# Minibinder variants against a PemK-like protein

The target, a PemK-like protein from Eubacteriales: MKQIIRGDVIYVDLGQHPKTSIQSGVRPCVVVSNNKNNKYSNTLSVCPCTSRVPKKKIITHILVTPKDVKGYFEEESLLLVEQITVVAKKKIISKVGHIPETSEVMKKVNDAIIKQLGVDM

The starting binder, 66 residues long: NPDFTRDFTDVFEVAVRIFEEIVELAESIARYGGTPDSLHDLELKIQLFVEVVRHLIEMLEEEARQ

Here is the predicted structure of the unmutated complex.
Amino acid sequence: MKQIIRGDVIYVDLGQHPKTSIQSGVRPCVVVSNNKNNKYSNTLSVCPCTSRVPKKKIITHILVTPKDVKGYFEEESLLLVEQITVVAKKKIISKVGHIPETSEVMKKVNDAIIKQLGVDM
Amino acid sequence: NPDFTRDFTDVFEVAVRIFEEIVELAESIARYGGTPDSLHDLELKIQLFVEVVRHLIEMLEEEARQ
């Protein structure tokens, strides 16, 4: 309903990915696609969150706490930037929060995207 | 505590928005009939609404311990 923007925290049905570490089911996700895409496309790029402690921590895991999020965020979680994926807007359950673009969290997310996608020189 | 009031209001506004989405979807289903997809979407929105309301209650309980 409302315009989705970069840094929004949305609940999305990611589908099932049995026998993998890929996040499945309905999960909180952070929107990372640019706002021109978010306005004009029927898809978004998102990164899922998990409250589970992974066996191996990697540089693309970004800590997000409820204080980092305006609105609703249930508990301290890791944002898994390496699991960046495309979702249809129709798969969005609801928008529940927002992480400001100028925050330390989003700065770390930007750096992790560059590293994950191999863009850094 | 003014920080609590702001934080509670922010979460409360989320709950209100989700409730409005539930009403809108339910009215559409009542008017045009439901599909398995639209009924499932309604169920998921209701589940999320309950989670946010439970969180609001937890915030009040934590503040009351002060």
């Amino acid at each position: 309903m409302k315009q989705i923007i970069r840094g929004d925290v949305i609940y999305v049905d990611l589908g099932q990915h049995p026998k993998t570490s890929i996040q499945s089911g309905v999960r909180p996700c952070v929107v990372v696609s640019n706002n021109k895409n978010n306005k004009y496309s029927n898809t978004l790029s998102v990164c899922p969150c998990t409250s589970r402690v992974p066996k191996k921590k990697i540089i693309t895991h970004i800590l997000v706490t409820p204080k980092d999020v305006k609105g609703y965020f249930e508990e301290e979680s890791l944002l898994l930037v390496e699991q960046i994926t495309v979702v249809a807007k129709k798969k969005i359950i609801s928008k529940v929060g927002h992480i400001p673009e100028t925050s330390e969290v989003m700065k770390k997310v930007n750096d992790a995207i560059i590293k994950q996608l191999g863009v850094d020189m | 505590n003014p920080d609590f009031t702001r934080d509670f209001t922010d979460v409360f506004e989320v709950a209100v928005r989700i409730f409005e989405e539930i009403v809108e979807l339910a009215e559409s289903i009542a008017r045009y009939g439901g599909t398995p997809d639209s009924l499932h979407d309604l169920e998921l929105k209701i589940q999320l609404f309950v989670e946010v309301v439970r969180h609001l209650i937890e915030m009040l309980e934590e503040e009351a311990r002060q």

The binder's two helices lay across target strands bearing Tyr11, Val26, Ile93, Ser94 and Val96, and reached target loops bearing Lys2, Lys70 and Tyr72. All structures and outcomes here were computed, and none was tested experimentally. Residues not marked as the target's belong to the binder. Each mutant was made from, and compared with, the best design so far, called the parent.

## Helix 2 and the surface around target Tyr11

Glu51Arg replaced a helix 2 glutamate that only grazed target Tyr11 and Tyr72. The mutant was predicted to be strongly affinity-enhancing and became the parent. Arg51 formed a salt bridge with target Glu74, and Leu48 gained contact with target Ile93. A positive side chain probably suited this acidic neighbour better than a negative one.

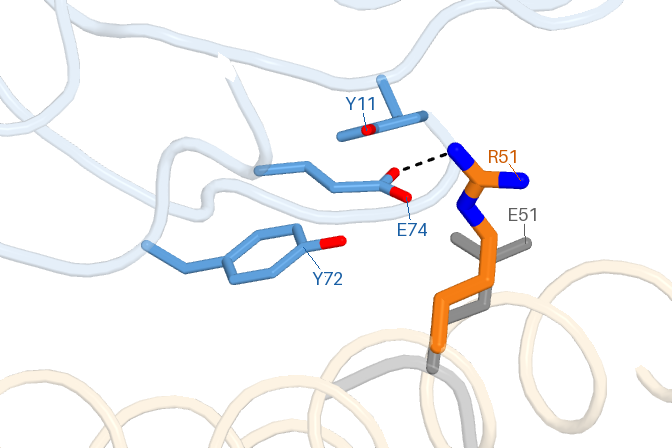
Glu51Arg beside target Tyr11, Tyr72 and Glu74, with the old side chain gray, the new one orange and target residues blue. Here and below, any dashes link polar atoms that lie close in one sampled model; a bond that most other predictions lack is treated as absent in the text.

Glu21Asp/Leu48Glu/Arg51Ser altered, respectively, a hydrogen bond to target Ser94, packing against target Tyr11, Ile93 and Val96, and the new salt bridge. The prediction placed it below the parent. The binder adopted another pose, with Glu48 paired with target Arg27 but close to the like charge of target Glu74. Putting a charge on a hydrophobic patch may have driven the move, although no edit was isolated.

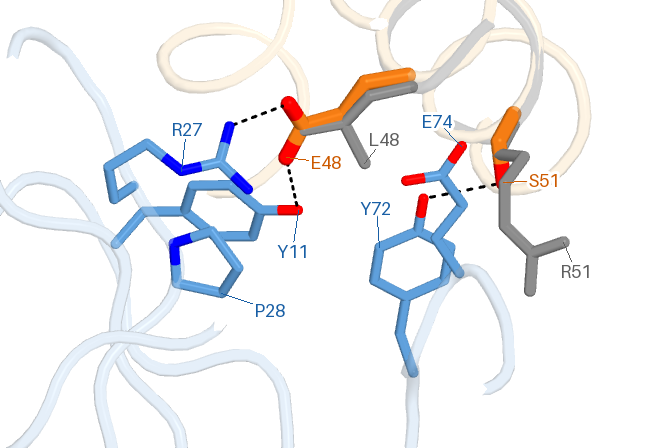
Leu48Glu and Arg51Ser near target Tyr11, Arg27 and Glu74, with the parent laid onto the new pose.

Glu58Arg reversed the charge of a helix 2 residue with no lasting target contact. The computed binding call was a large loss. The mutant could not be placed reliably on the target, and the contacts did not explain why.

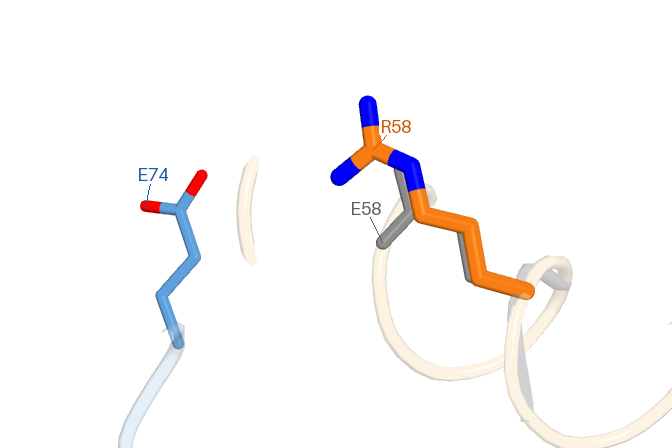
Glu58Arg near target Glu74, with the mutant laid onto the parent's pose.

Leu44Phe enlarged a helix 2 side chain that rested on target Val26 and Ile93. For this mutant, predicted binding deteriorated sharply. The pose shifted, Phe44 found no steady partner, and Leu48 lost target Ile93 and Val96. The rigid ring probably could not fit where leucine had.

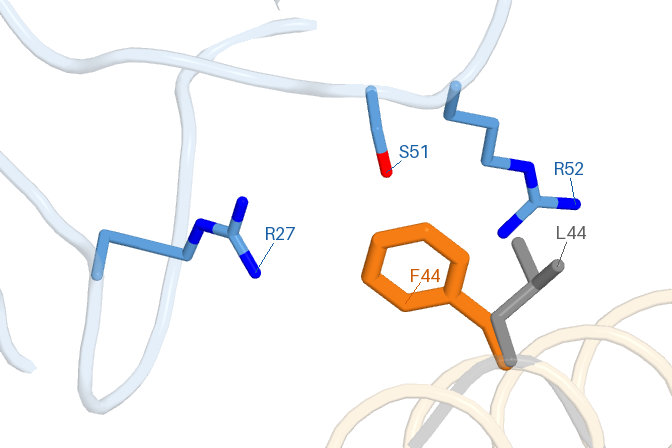
Leu44Phe near target Arg27, Ser51 and Arg52, with the parent laid onto the new pose.

Arg51Gly removed the side chain that paired with target Glu74. Owing to this edit, the modelled complex weakened greatly. The binder sat differently, with Gly51 just brushing target Ile93. Both the lost charge and glycine's poor helix propensity may have contributed.

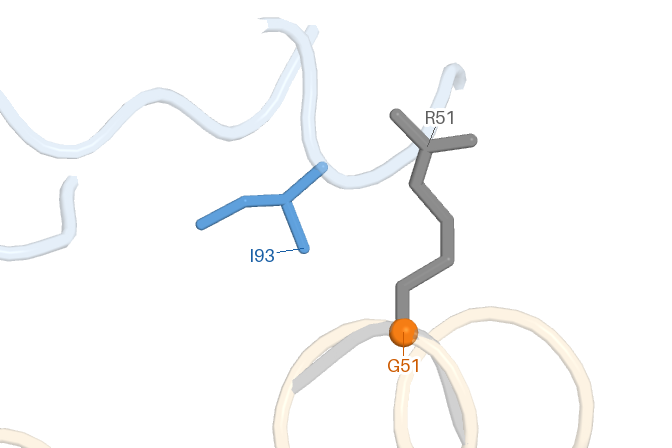
Arg51Gly near target Ile93, with the parent laid onto the new pose.

Leu48His changed the leucine lying against target Tyr11, Ile93 and Val96. Under this edit, the interface was predicted to become much weaker. In a different pose, His48 hydrogen-bonded to target Tyr11 and Glu74. The new polar bonds apparently could not replace leucine's hydrophobic fit.

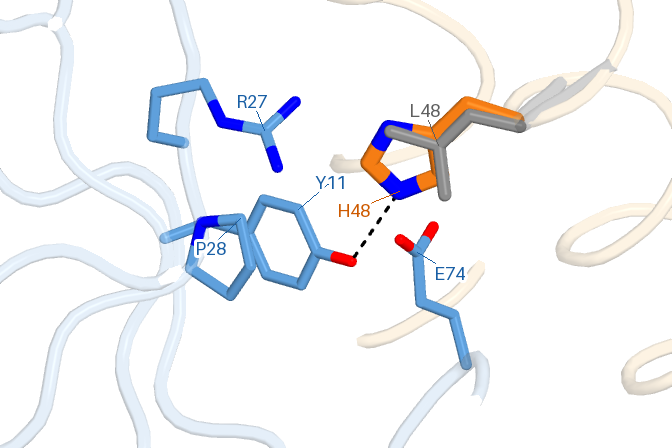
Leu48His near target Tyr11, Arg27 and Glu74, with the parent laid onto the new pose.

## Both helices and the target loops

Val11Leu/Arg17Asp/His55Lys involved both helices. Val11 had touched target Tyr72, Arg17 had hydrogen-bonded to the backbone of target Lys95, and His55 had lain against target Tyr72 and Glu74. The mutant was predicted to be affinity-enhancing, and all three edits were carried forward. Leu11 and Lys55 still met target Tyr72, while Asp17 formed a salt bridge with target Lys2. That pairing may have helped offset lost contacts, including the Arg51 salt bridge, but no single edit could be credited.

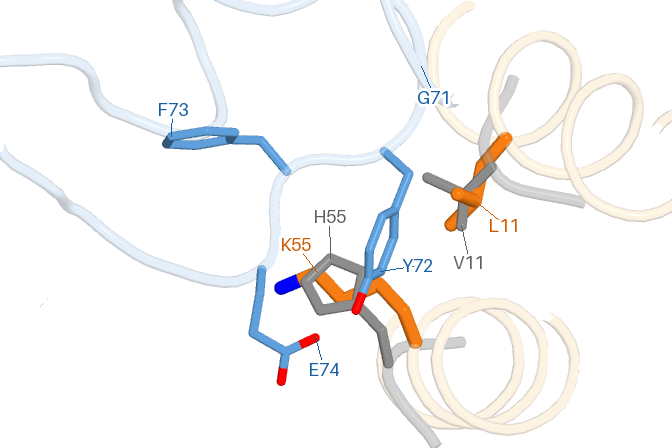
His55Lys and Val11Leu beside the target stretch from Gly71 to Glu74.

Asp10Gln/Leu11Asp/Glu21Leu changed three helix 1 contacts: a salt bridge to target Lys70, packing against target Tyr72 and a hydrogen bond to target Ser94. The prediction put it far below the parent. Gln10 and Leu21 still touched their partners without the polar bonds, and Asp11 left target Tyr72. Any of these losses could have mattered, and the return of the Arg51 salt bridge did not compensate.

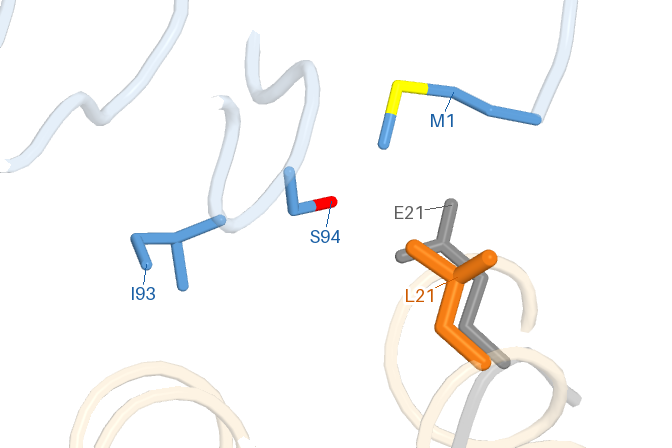
Glu21Leu beside target Met1, Ile93 and Ser94.

Lys55Gly removed a helix 2 side chain that leaned on target Tyr72. The computed binding call was essentially no change, and the parent was kept. Gly55 made no lasting contact, but Ile18 regained target Ser94 and Arg51 regained target Glu74. Either the lysine contributed little or these contacts made up for it.

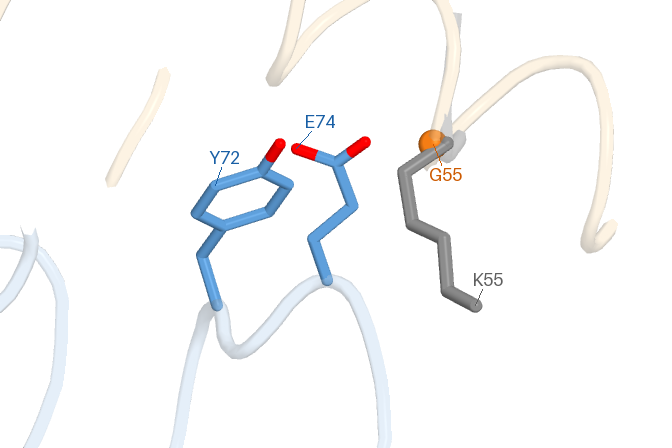
Lys55Gly beside target Tyr72 and Glu74.

Leu48Trp/Arg51Met/Lys55Asn ran along helix 2, where Leu48 met target Tyr11 and Val96, Arg51 only skimmed the surface, and Lys55 met target Tyr72. For this mutant, predicted binding deteriorated severely. No dependable arrangement of the complex emerged. Tryptophan may have been too bulky for position 48, though the other edits could have contributed.

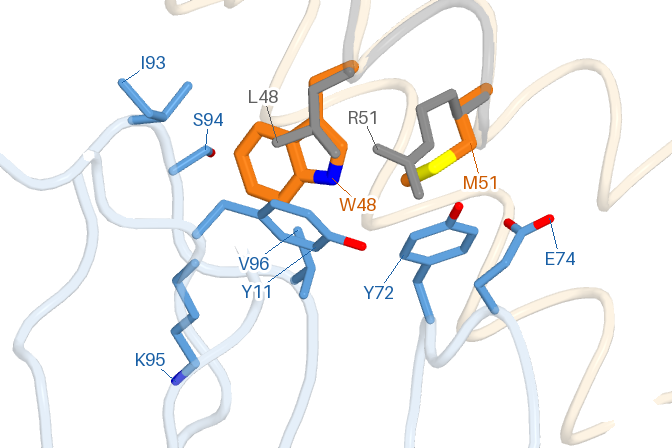
Leu48Trp and Arg51Met near target Tyr11, Glu74 and Val96, with the mutant laid onto the parent's pose.

Leu11Val/Glu21Ser/Lys55His restored two starting residues at contacts with target Tyr72 and shortened the partner of target Ser94. With these edits, the modelled complex stayed about as strong as before, and the parent remained. Val11 and His55 both touched target Tyr72, Ser21 had no steady partner, and Ile18 gained target Ser94. The Glu21 hydrogen bond therefore seemed dispensable in this combination.

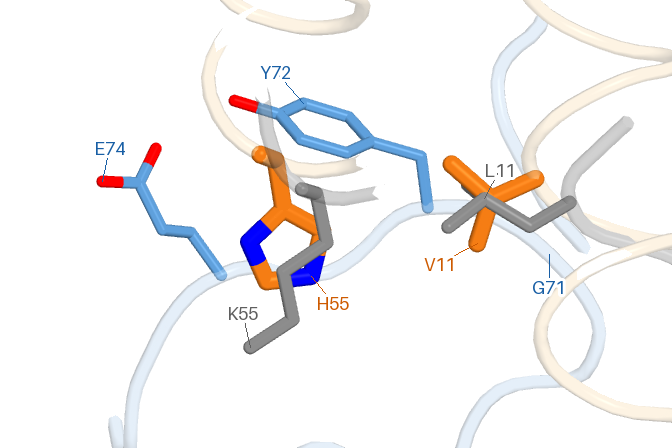
Lys55His and Leu11Val beside target Gly71, Tyr72 and Glu74.

## The target's Ile93 strand and its surroundings

Lys45Met replaced a helix 2 lysine that hydrogen-bonded to the backbone of target Ile93. Under this edit, the interface was predicted to become weaker. Met45 lay against the same residue, but its side chain could not donate a hydrogen bond, which probably explained the loss.

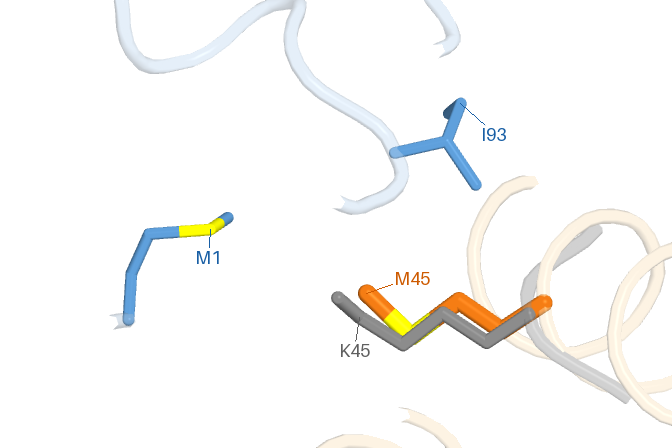
Lys45Met beside target Met1 and Ile93.

Asp10His/Ile18Lys/Glu21Gln changed the helix 1 partners of target Lys70 and Ser94, along with an isoleucine that lightly touched target Ser94 and Val96. The mutant was predicted to be strongly affinity-lowering. It had no reliable placement, so its contacts could not be read. Removing two acids and adding a lysine plausibly suited this lysine-rich surface poorly.

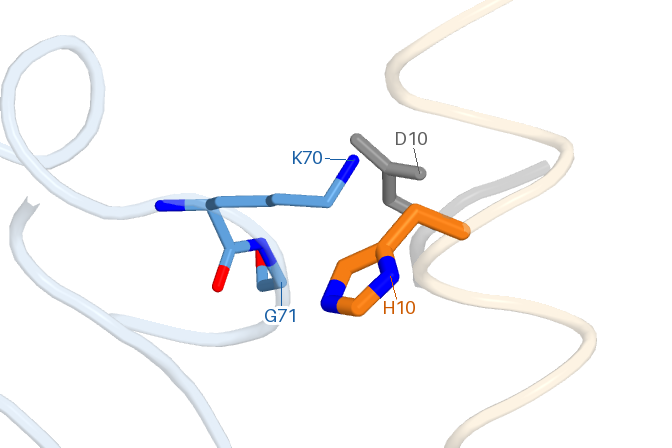
Asp10His near target Lys70 and Gly71, with the mutant laid onto the parent's pose.

Asp3Glu/Asp41Leu/Lys55His changed two aspartates without steady contacts, one on each helix, and the lysine on target Tyr72. The prediction placed it above the parent, and all three edits were kept. Leu41 settled against target Ile93, as did Lys45 and Leu48. His55 touched target Tyr72 and Glu74, while Glu3 stayed free. Fuller hydrophobic cover of target Ile93 was a likely reason, although Asp41Leu was never tried alone.

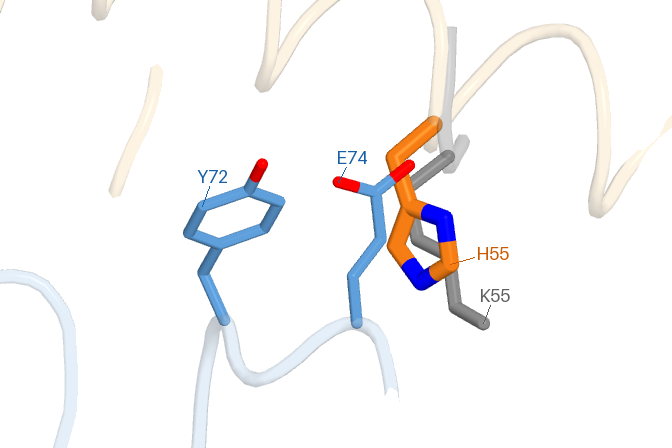
Lys55His beside target Tyr72 and Glu74.

Leu11Val/His55Gly/Glu58Arg trimmed two side chains touching target Tyr72 and reversed a charge with no steady partner. The computed binding call was little or no change, so the parent stood. Val11 held its contact, Gly55 nearly lost it, and Arg58 made none. The contacts did not explain why Glu58Arg was tolerated here but not alone in an earlier parent.

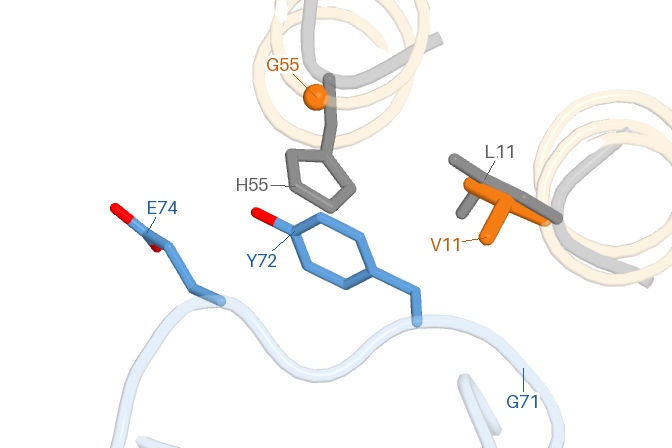
Leu11Val and His55Gly beside target Gly71, Tyr72 and Glu74.

Asp17Glu/Ile18Arg/Glu21Asp altered helix 1, where Asp17 paired with target Lys2, Ile18 touched target Ser94, and Glu21 reached target Met1 and Ser94. For this mutant, predicted binding fell steeply. Glu17 kept the salt bridge and Arg18 bonded to the backbone of target Lys95, but Asp21 scarcely reached target Ser94. Asp10 also lost target Lys70, and Leu48 lost target Ile93, suggesting that the edits together disturbed the wider fit.

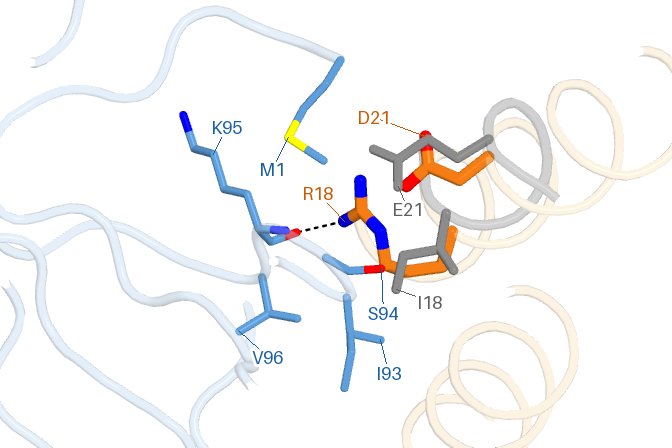
Ile18Arg and Glu21Asp beside target Met1, Ser94 and Lys95.

Leu48Phe put an aromatic ring where leucine met target Tyr11, Ile93 and Val96. Owing to this edit, the modelled complex weakened greatly. Phe48 kept those partners and added target Tyr72 and Ser94, but Asp10 lost its salt bridge and Glu21 its hydrogen bond. The larger ring probably gained local contact at the expense of helix 1.

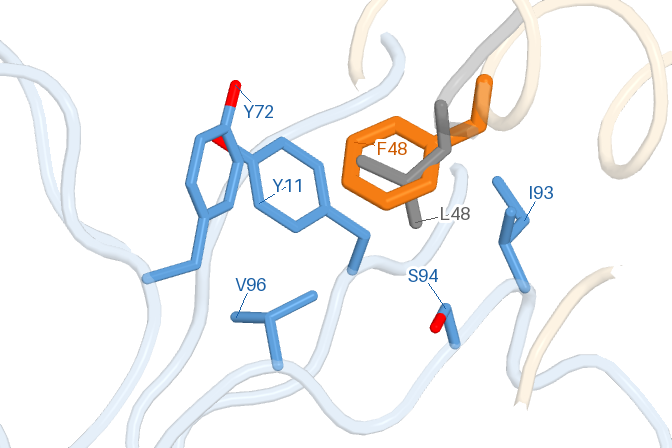
Leu48Phe among target Tyr11, Tyr72, Ile93, Ser94 and Val96.

## The whole interface

The best design overall was Asp3Glu/Val11Leu/Arg17Asp/Asp41Leu/Glu51Arg, with position 55 back at its starting histidine. It was predicted to bind far better than the start, through a confidently modelled interface.

Its sequence: NPEFTRDFTDLFEVAVDIFEEIVELAESIARYGGTPDSLHLLELKIQLFVRVVRHLIEMLEEEARQ

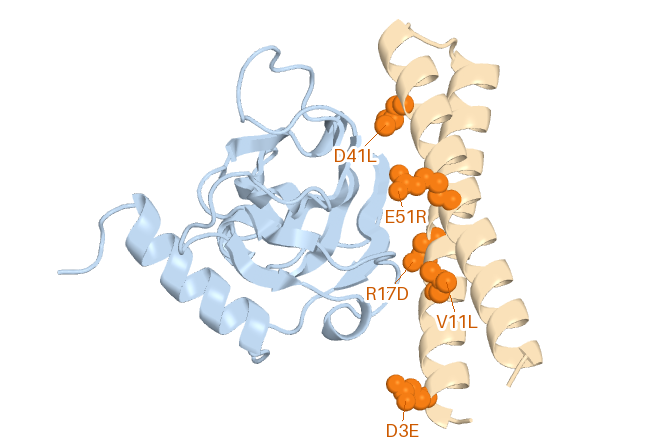
The final complex, with the target pale blue, the binder pale orange and side chains that differ from the start as orange spheres.

The predictions favored a hydrophobic centre on helix 2, with leucines at 41, 44 and 48 together covering target Tyr11, Val26, Ile93 and Val96. Beside it they favored Lys45, a hydrogen-bond donor to the backbone of target Ile93, and Arg51, a long positive side chain reaching target Tyr11 and Glu74.

On helix 1 they favored acids at 10 and 17, facing target Lys70 and Lys2, and leucine or valine at 11, against target Tyr72. Ile18 and Glu21 met target Ser94, though serine passed at 21 in one mutant. All of this helix 1 evidence came from combined edits. Val14 and Val52 added packing but were never varied, and position 55 was tolerant.

The predictions argued against aromatic rings at 44 or 48, polar residues at 48, methionine at 45, glycine at 51, and combinations that removed the acid at 10 or put a positive charge at 18.